Designing a minibinder against an SCP2 domain-containing protein

A tyrosine sits among four methionines, its ring and hydroxyl offering both a surface to pack against and a chance to hydrogen-bond. This is our site on the target, an SCP2 domain-containing protein from Paracoccaceae. Every structure and binding effect here is inferred by computation, not observed.

The target sequence, possibly one domain of the protein: MSAILEHAVARLSQKIAKFDGVIKFSIIDEGEILLDQKGVRIEGGPSQATLTASADVFEKILLSELNAMTAYMSGKLQINGDMSVVMRLARALSA

Our starting binder, 85 residues long: SNAIEKLDGLPLEEQVTELQKLVFARTNEYKKTKPITKEQIELFEEFIEALITALDAREAGELTDEMVRDLKRAAKKFLKALDEN

Predicted complex (target, then binder):
Amino acid sequence: MSAILEHAVARLSQKIAKFDGVIKFSIIDEGEILLDQKGVRIEGGPSQATLTASADVFEKILLSELNAMTAYMSGKLQINGDMSVVMRLARALSA
Amino acid sequence: SNAIEKLDGLPLEEQVTELQKLVFARTNEYKKTKPITKEQIELFEEFIEALITALDAREAGELTDEMVRDLKRAAKKFLKALDEN
Repeated sequence: MSAILEHAVARLSQKIAKFDGVIKFSIIDEGEILLDQKGVRIEGGPSQATLTASADVFEKILLSELNAMTAYMSGKLQINGDMSVVMRLARALSA
Repeated sequence: SNAIEKLDGLPLEEQVTELQKLVFARTNEYKKTKPITKEQIELFEEFIEALITALDAREAGELTDEMVRDLKRAAKKFLKALDEN
């Protein structure tokens, strides 16, 4: 439905195909994307951790124009849930 | 109080996990009520770099006492910067 969500799924899928854990990306005013062992898709539901930000913030993080930890510290990125799962995601995306 | 020093009795691998949990819990509480300073961001990034180094080494079975000491030092510097504000 949302072109922004479809673009986010495509871009995130290029960086990580699947993940040993359940991460939800909540894009403010757009919707939710789920990443797990099945891949990346537009889907809500339970997760081990939820990352919340605007589409612009997520875009800048994926383009390496904004450091994710700087965004977290400044409140532009909200992280809720299991931080160990989030750190595993951060390491996977750094590879 | 000496939350970081209480970890000394744990295996090195568990100390990394507990340091991660401690720093993020304190950061989340601090952020609820106070603005973040440039110094705090810089120290947090240093902690994150040390944490990633330790996590990678743990995964490879190569975690050392020195890496954990460096991680503790980074955590202490950051937490002190939170307490001073």

Each candidate is made from the best design so far, which we call the reference, and compared with it. Mutations are always in the binder, which meets the target mainly through helices 2 and 3.

We begin with N28S+I41R+F44M+I48L. N28, on helix 2, hydrogen-bonds to target Y72, while the other three, on helix 3, together cover target M69, Y72 and M73. The predicted change in binding is a large decrease. No reliable bound arrangement emerges, so we cannot assign blame, and the start remains our reference.

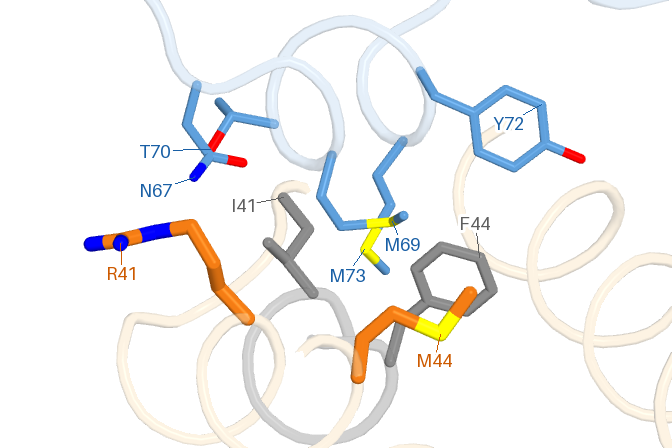
F44M and I41R beside target M69, Y72 and M73, with old side chains gray, new ones orange and target residues blue. These views use one predicted model apiece and draw its polar contacts as dashes; some don't hold up in repeat predictions, and the text doesn't count them.

Now take F44W, where the phenylalanine lies against target M69, Y72 and M73. Should the binder carry it, affinity is predicted to rise. Tryptophan keeps all three partners and hydrogen-bonds to the backbone of M69, which plausibly outweighs a few contacts lost elsewhere. We keep it.

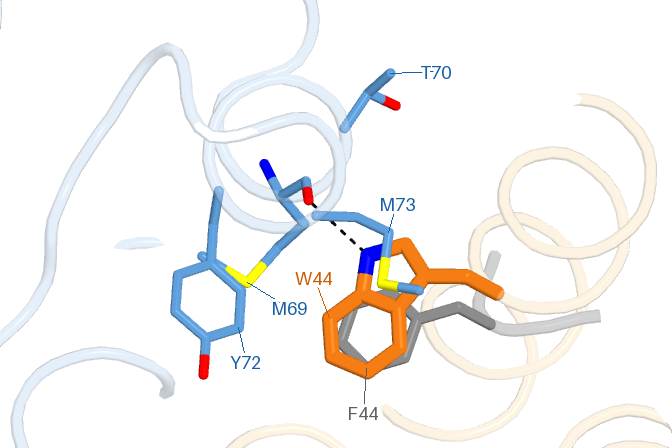
F44W with target M69, T70, Y72 and M73.

Next is Q20M+I36V. Q20, on helix 2, now only grazes target M83, S84 and M87, and loop residue I36 rests on target M73. So mutated, the binder is expected to bind more readily. M20 settles against S84 and M87, while V36 keeps the loop's contact. Added hydrophobic packing at position 20 is a likely reason, though neither mutation is isolated. Both go forward.

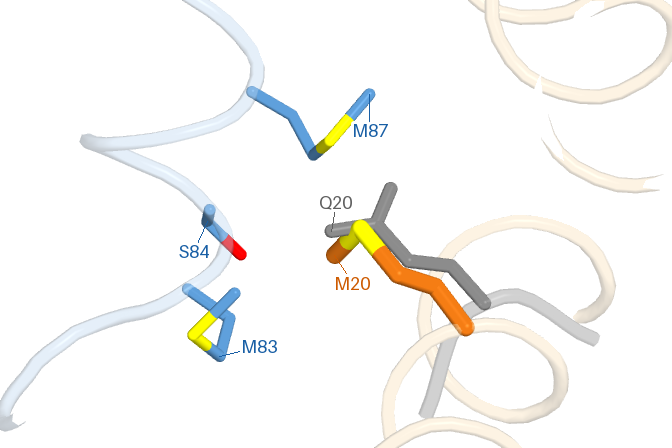
Q20M with target M83, S84 and M87.

In I48Y+F78L, the isoleucine touches target M69 and the phenylalanine, on helix 4, touches target M73. The computed effect on binding is a decrease. Y48 also reaches target M87, but L78 hardly reaches M73, and binder F24 loses M69. Either crowding at 48 or a gap at 78 could be responsible.

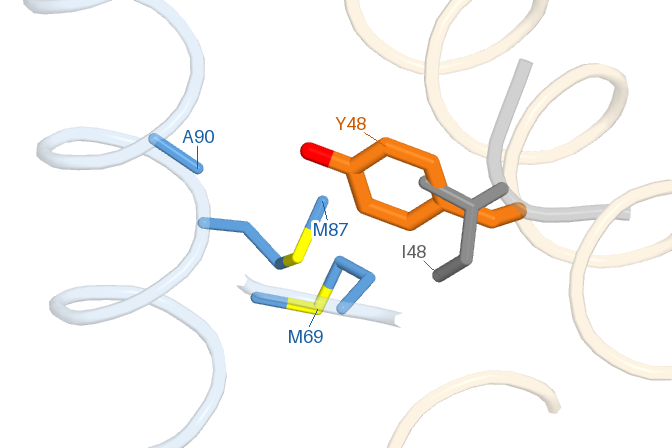
I48Y with target M69, M87 and A90.

M20Q+W44L replaces the methionine on target S84 and M87 and the tryptophan on target M69, Y72 and M73. If the binder carries these, its predicted affinity falls steeply. Q20 packs only against target M83, and L44 gives up Y72 and the backbone hydrogen bond. Both losses may matter.

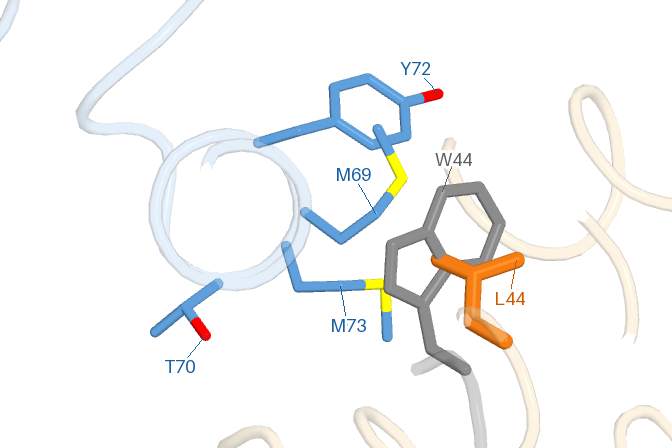
W44L with target M69, Y72 and M73.

Consider F24W+Q40E+E45K+I48Y. F24 sits among target M69, Y72, M83 and M87; Q40 brushes target M73, E45 hydrogen-bonds to target T70, and I48 touches M69. The modelled binder now binds far less readily. W24 adds a hydrogen bond to Y72 and Y48 reaches M87, but E40 has no stable partner, K45 loses the T70 bond, and binder W44 loses its backbone bond. Perhaps the larger rings disturb their neighbour's fit.

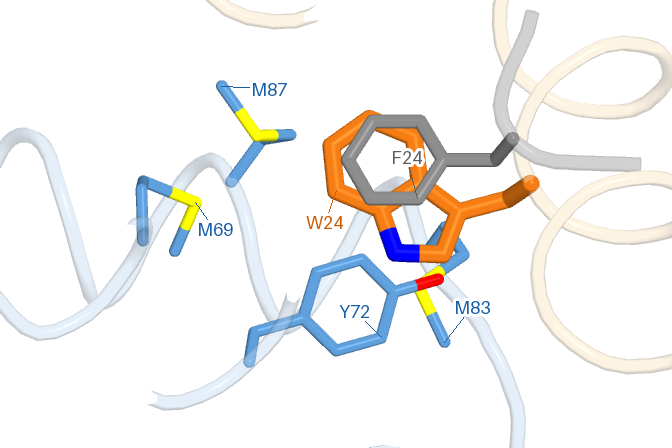
F24W with target M69, Y72, M83 and M87.

I41L alters a residue that only skims target T70, M73 and S74. The predicted change in binding is a decrease. Leucine actually packs against M73, so the contacts do not explain this result.

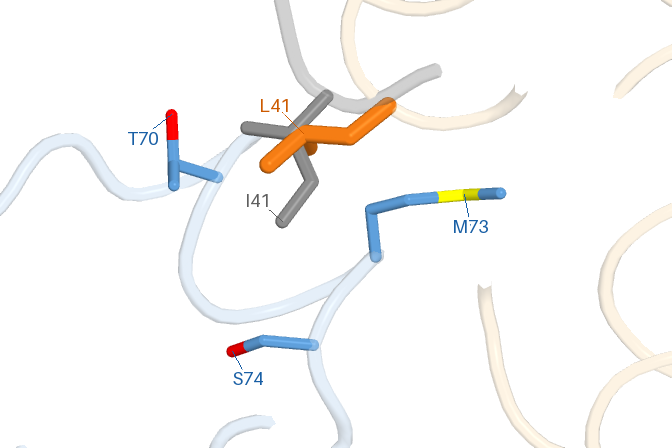
I41L with target T70, M73 and S74.

D56A+E59D+F78L+L82A involves two regions. The acids, on helix 3, form salt bridges with target R91, while F78 rests on target M73 and L82 brushes it. Should the binder carry all four, affinity is expected to fall. D59 keeps its bridge, A56 cannot, and both helix 4 positions retreat from M73. Binder N28 also loses its bond to target Y72. Lost charge pairing and looser packing may share the cost.

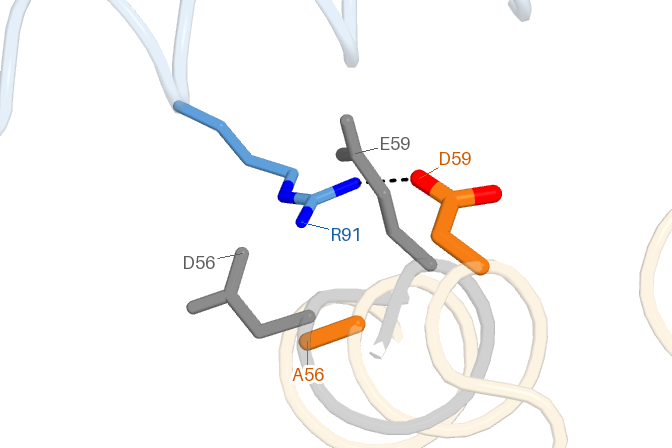
E59D and D56A with target R91.

E45T+E59L replaces the glutamates that bond to target T70 and R91. With this pair, the binder is predicted to bind less readily. T45 finds no lasting contact, and L59 merely grazes the arginine. The likely cost is two polar interactions given up with nothing in return.

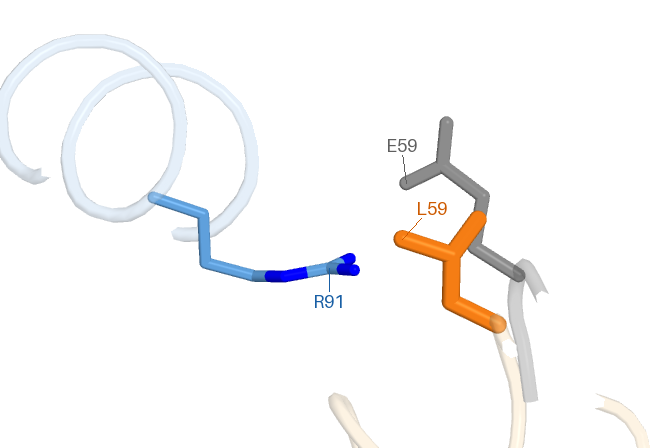
E59L with target R91.

With L82W we change a helix 4 leucine at the fringe of target M73. The computed effect is a decrease in binding. Tryptophan does pack against that methionine, so the contacts leave the decline unexplained.

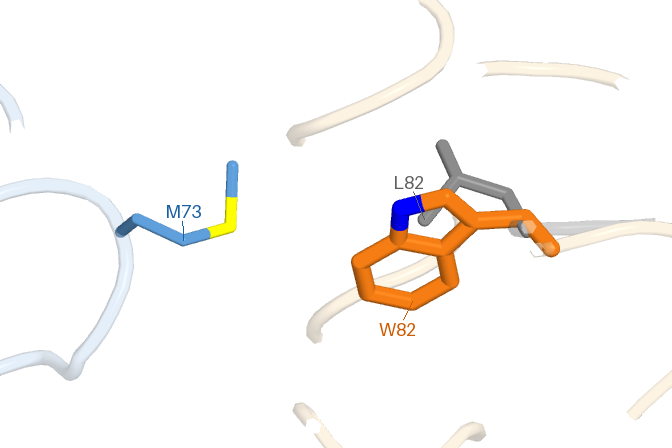
L82W with target M73.

L55F changes a helix 3 leucine lying across target M87 and R91. If the binder carries it, predicted affinity falls. Phenylalanine keeps M87 but loses R91, against which binder E59 now packs. A flat, rigid ring may fit here less well than a branched chain.

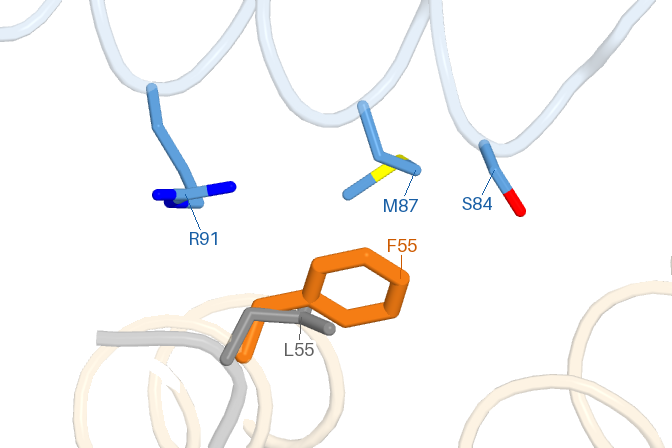
L55F with target S84, M87 and R91.

Now for L22A+K31S+W44F+D56Q. L22 has no regular target contact, K31 and W44 hydrogen-bond to the target backbone at Y72 and M69 respectively, and D56 pairs with target R91. So changed, the binder is expected to bind much less readily. A22 stays uninvolved, and F44 and Q56 still touch their partners, but both backbone bonds and the salt bridge vanish. Those losses probably add up.

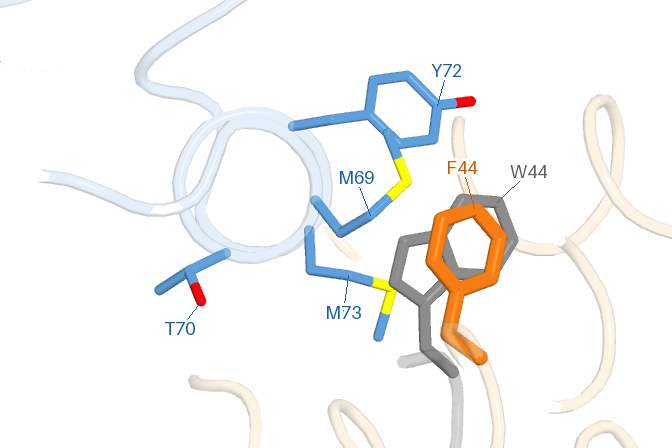
W44F with target M69, Y72 and M73.

Our reference is still the start plus Q20M+I36V+F44W, and to it we add F24Y+N28E. F24 contacts target M69, Y72, M83 and M87, and N28 hydrogen-bonds to Y72. The predicted change in binding is an increase. Y24 lets go of M69 and M87 but hydrogen-bonds to the backbone of target I79, in a strand. E28 keeps the bond to Y72 and packs against it too. Either gain could help, and both mutations stay.

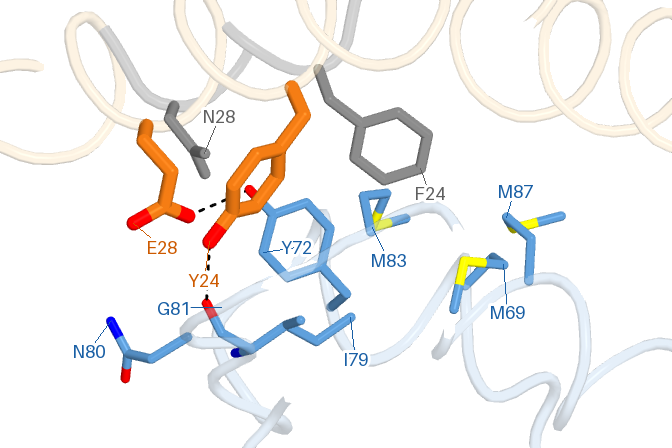
F24Y and N28E with target M69, Y72, I79, M83 and M87.

Then comes T17D+W44H+E45Q+E59D. T17 brushes target S84; W44 covers target M69, Y72 and M73 and makes its backbone bond; E45 bonds to target T70 and E59 to target R91. Should the binder carry this set, its computed affinity rises. D17 makes no lasting contact, H44 keeps the packing without the bond, Q45 loses T70, and D59 keeps the salt bridge. Binder I41 and I48 gain target T70 and M87 respectively, so perhaps helix 3 seats better. No single mutation earns the credit, and all four enter the reference.

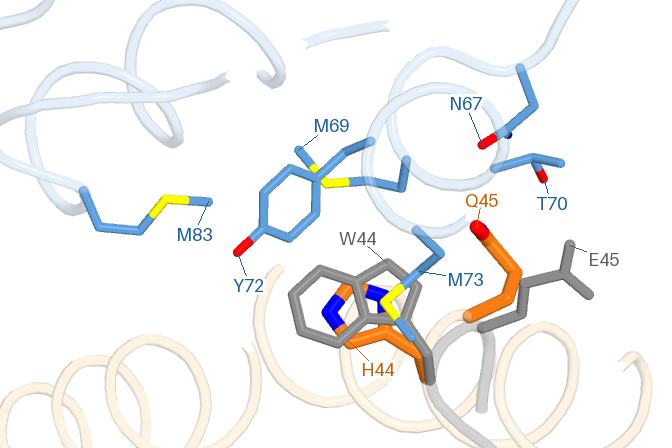
W44H and E45Q with target N67, M69, T70, Y72 and M73.

M20R replaces a methionine that now spans target M83, S84 and M87. With arginine, the modelled binder binds less readily. Only the S84 contact survives, suggesting that a charged side chain is a poor partner for the two methionines.

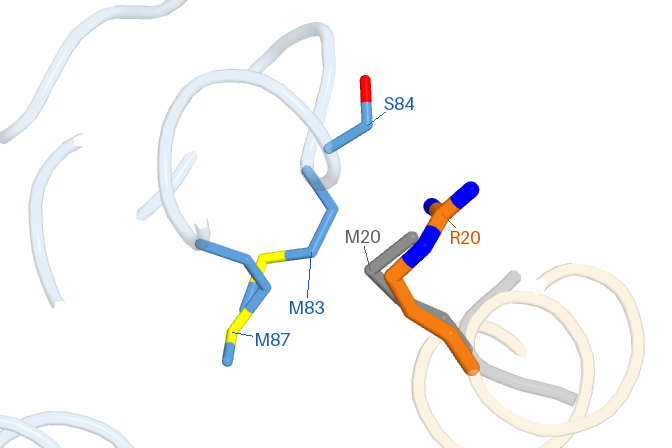
M20R with target M83, S84 and M87.

H44F restores the starting residue where histidine touches target M69, Y72 and M73. The expected effect on binding is a decrease. Phenylalanine touches the same three, so contacts alone give no answer. Both tryptophan and histidine outdo it here, which hints that a ring bearing an NH suits this spot.

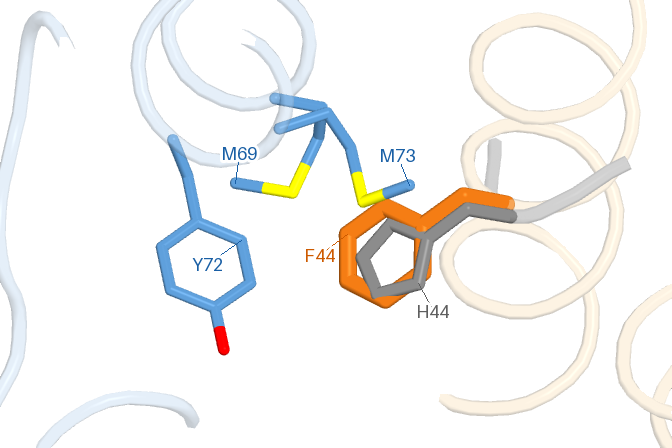
H44F with target M69, Y72 and M73.

F78D puts an acid in place of the helix 4 ring that rests on target M73. If the binder carries it, predicted affinity drops sharply. Aspartate has no stable target contact; binder H44 also loses target Y72, and binder L55 its backbone hydrogen bond to target R91. The ring probably supports the surrounding interface as well as touching M73.

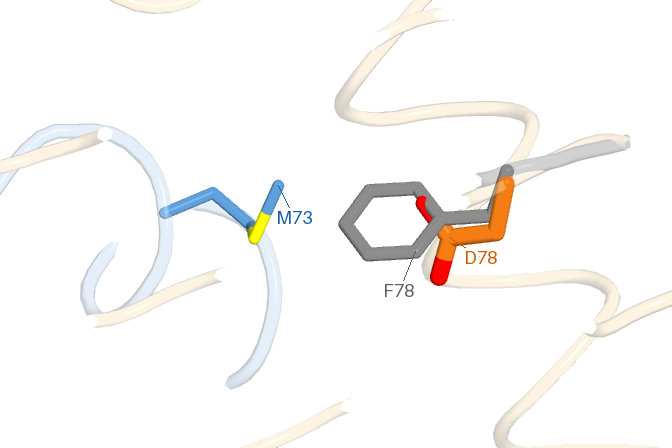
F78D with target M73.

In E28M+F78L, the glutamate bonds to and packs against target Y72, and the phenylalanine meets target M73. The binder is now predicted to bind far less readily. M28 keeps the packing without the hydrogen bond, L78 loses M73, and binder T27 loses Y72. Weakening the hold on two adjacent target residues may explain the size of the drop.

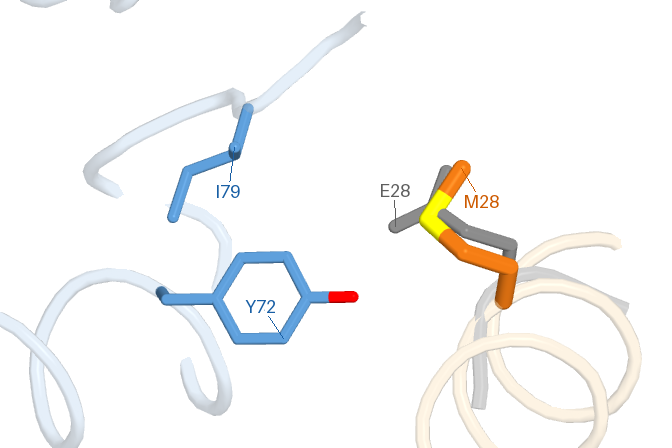
E28M with target Y72 and I79.

D65E lengthens a helix 4 acid that has no regular contact with the target. The predicted change in binding is essentially none. Glutamate is equally uninvolved, presumably why it matters so little, and the reference stands.

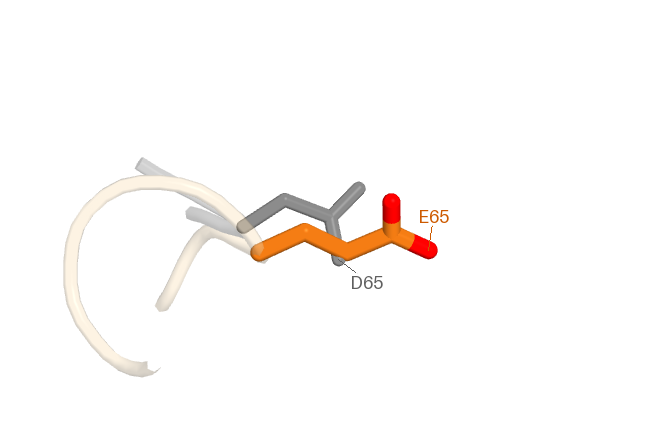
D65E, with no target residue near enough to draw.

The best design overall therefore carries T17D+Q20M+F24Y+N28E+I36V+F44H+E45Q+E59D. It is predicted to bind far better than the start, with a confidently modelled interface.

Its sequence: SNAIEKLDGLPLEEQVDELMKLVYARTEEYKKTKPVTKEQIELHQEFIEALITALDARDAGELTDEMVRDLKRAAKKFLKALDEN

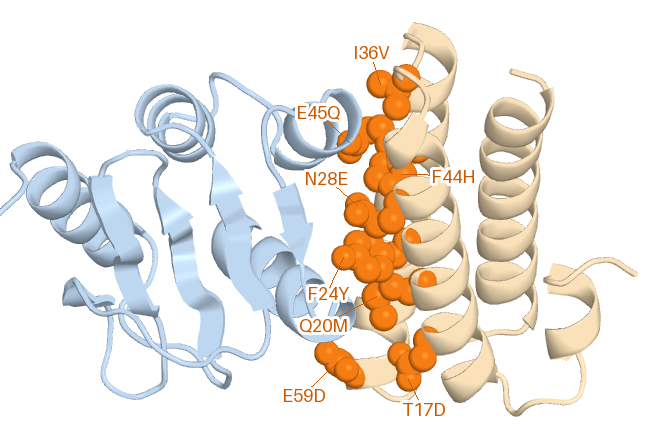
The final complex, with the target pale blue, the binder pale orange and side chains that differ from the start as orange spheres.

So what does this target want? Around its Y72, the predictions favor packing combined with hydrogen bonds: binder Y24 reaching the backbone of target I79, E28 bonding to Y72, and K31 to that tyrosine's backbone. At binder position 44 they favor histidine or tryptophan over phenylalanine. For the target's methionines they favor hydrophobic cover, with binder M20, I48, L51, I52 and L55 around M87, and binder V36 and F78 on M73. Opposite target R91, they favor acids at binder positions 56 and 59.

The predictions argue against arginine at binder position 20, a small or charged residue at 78, and extra bulk at 55 or 82. They also prefer isoleucine to leucine at 41, a reminder that one more contact with a target methionine need not make a better design.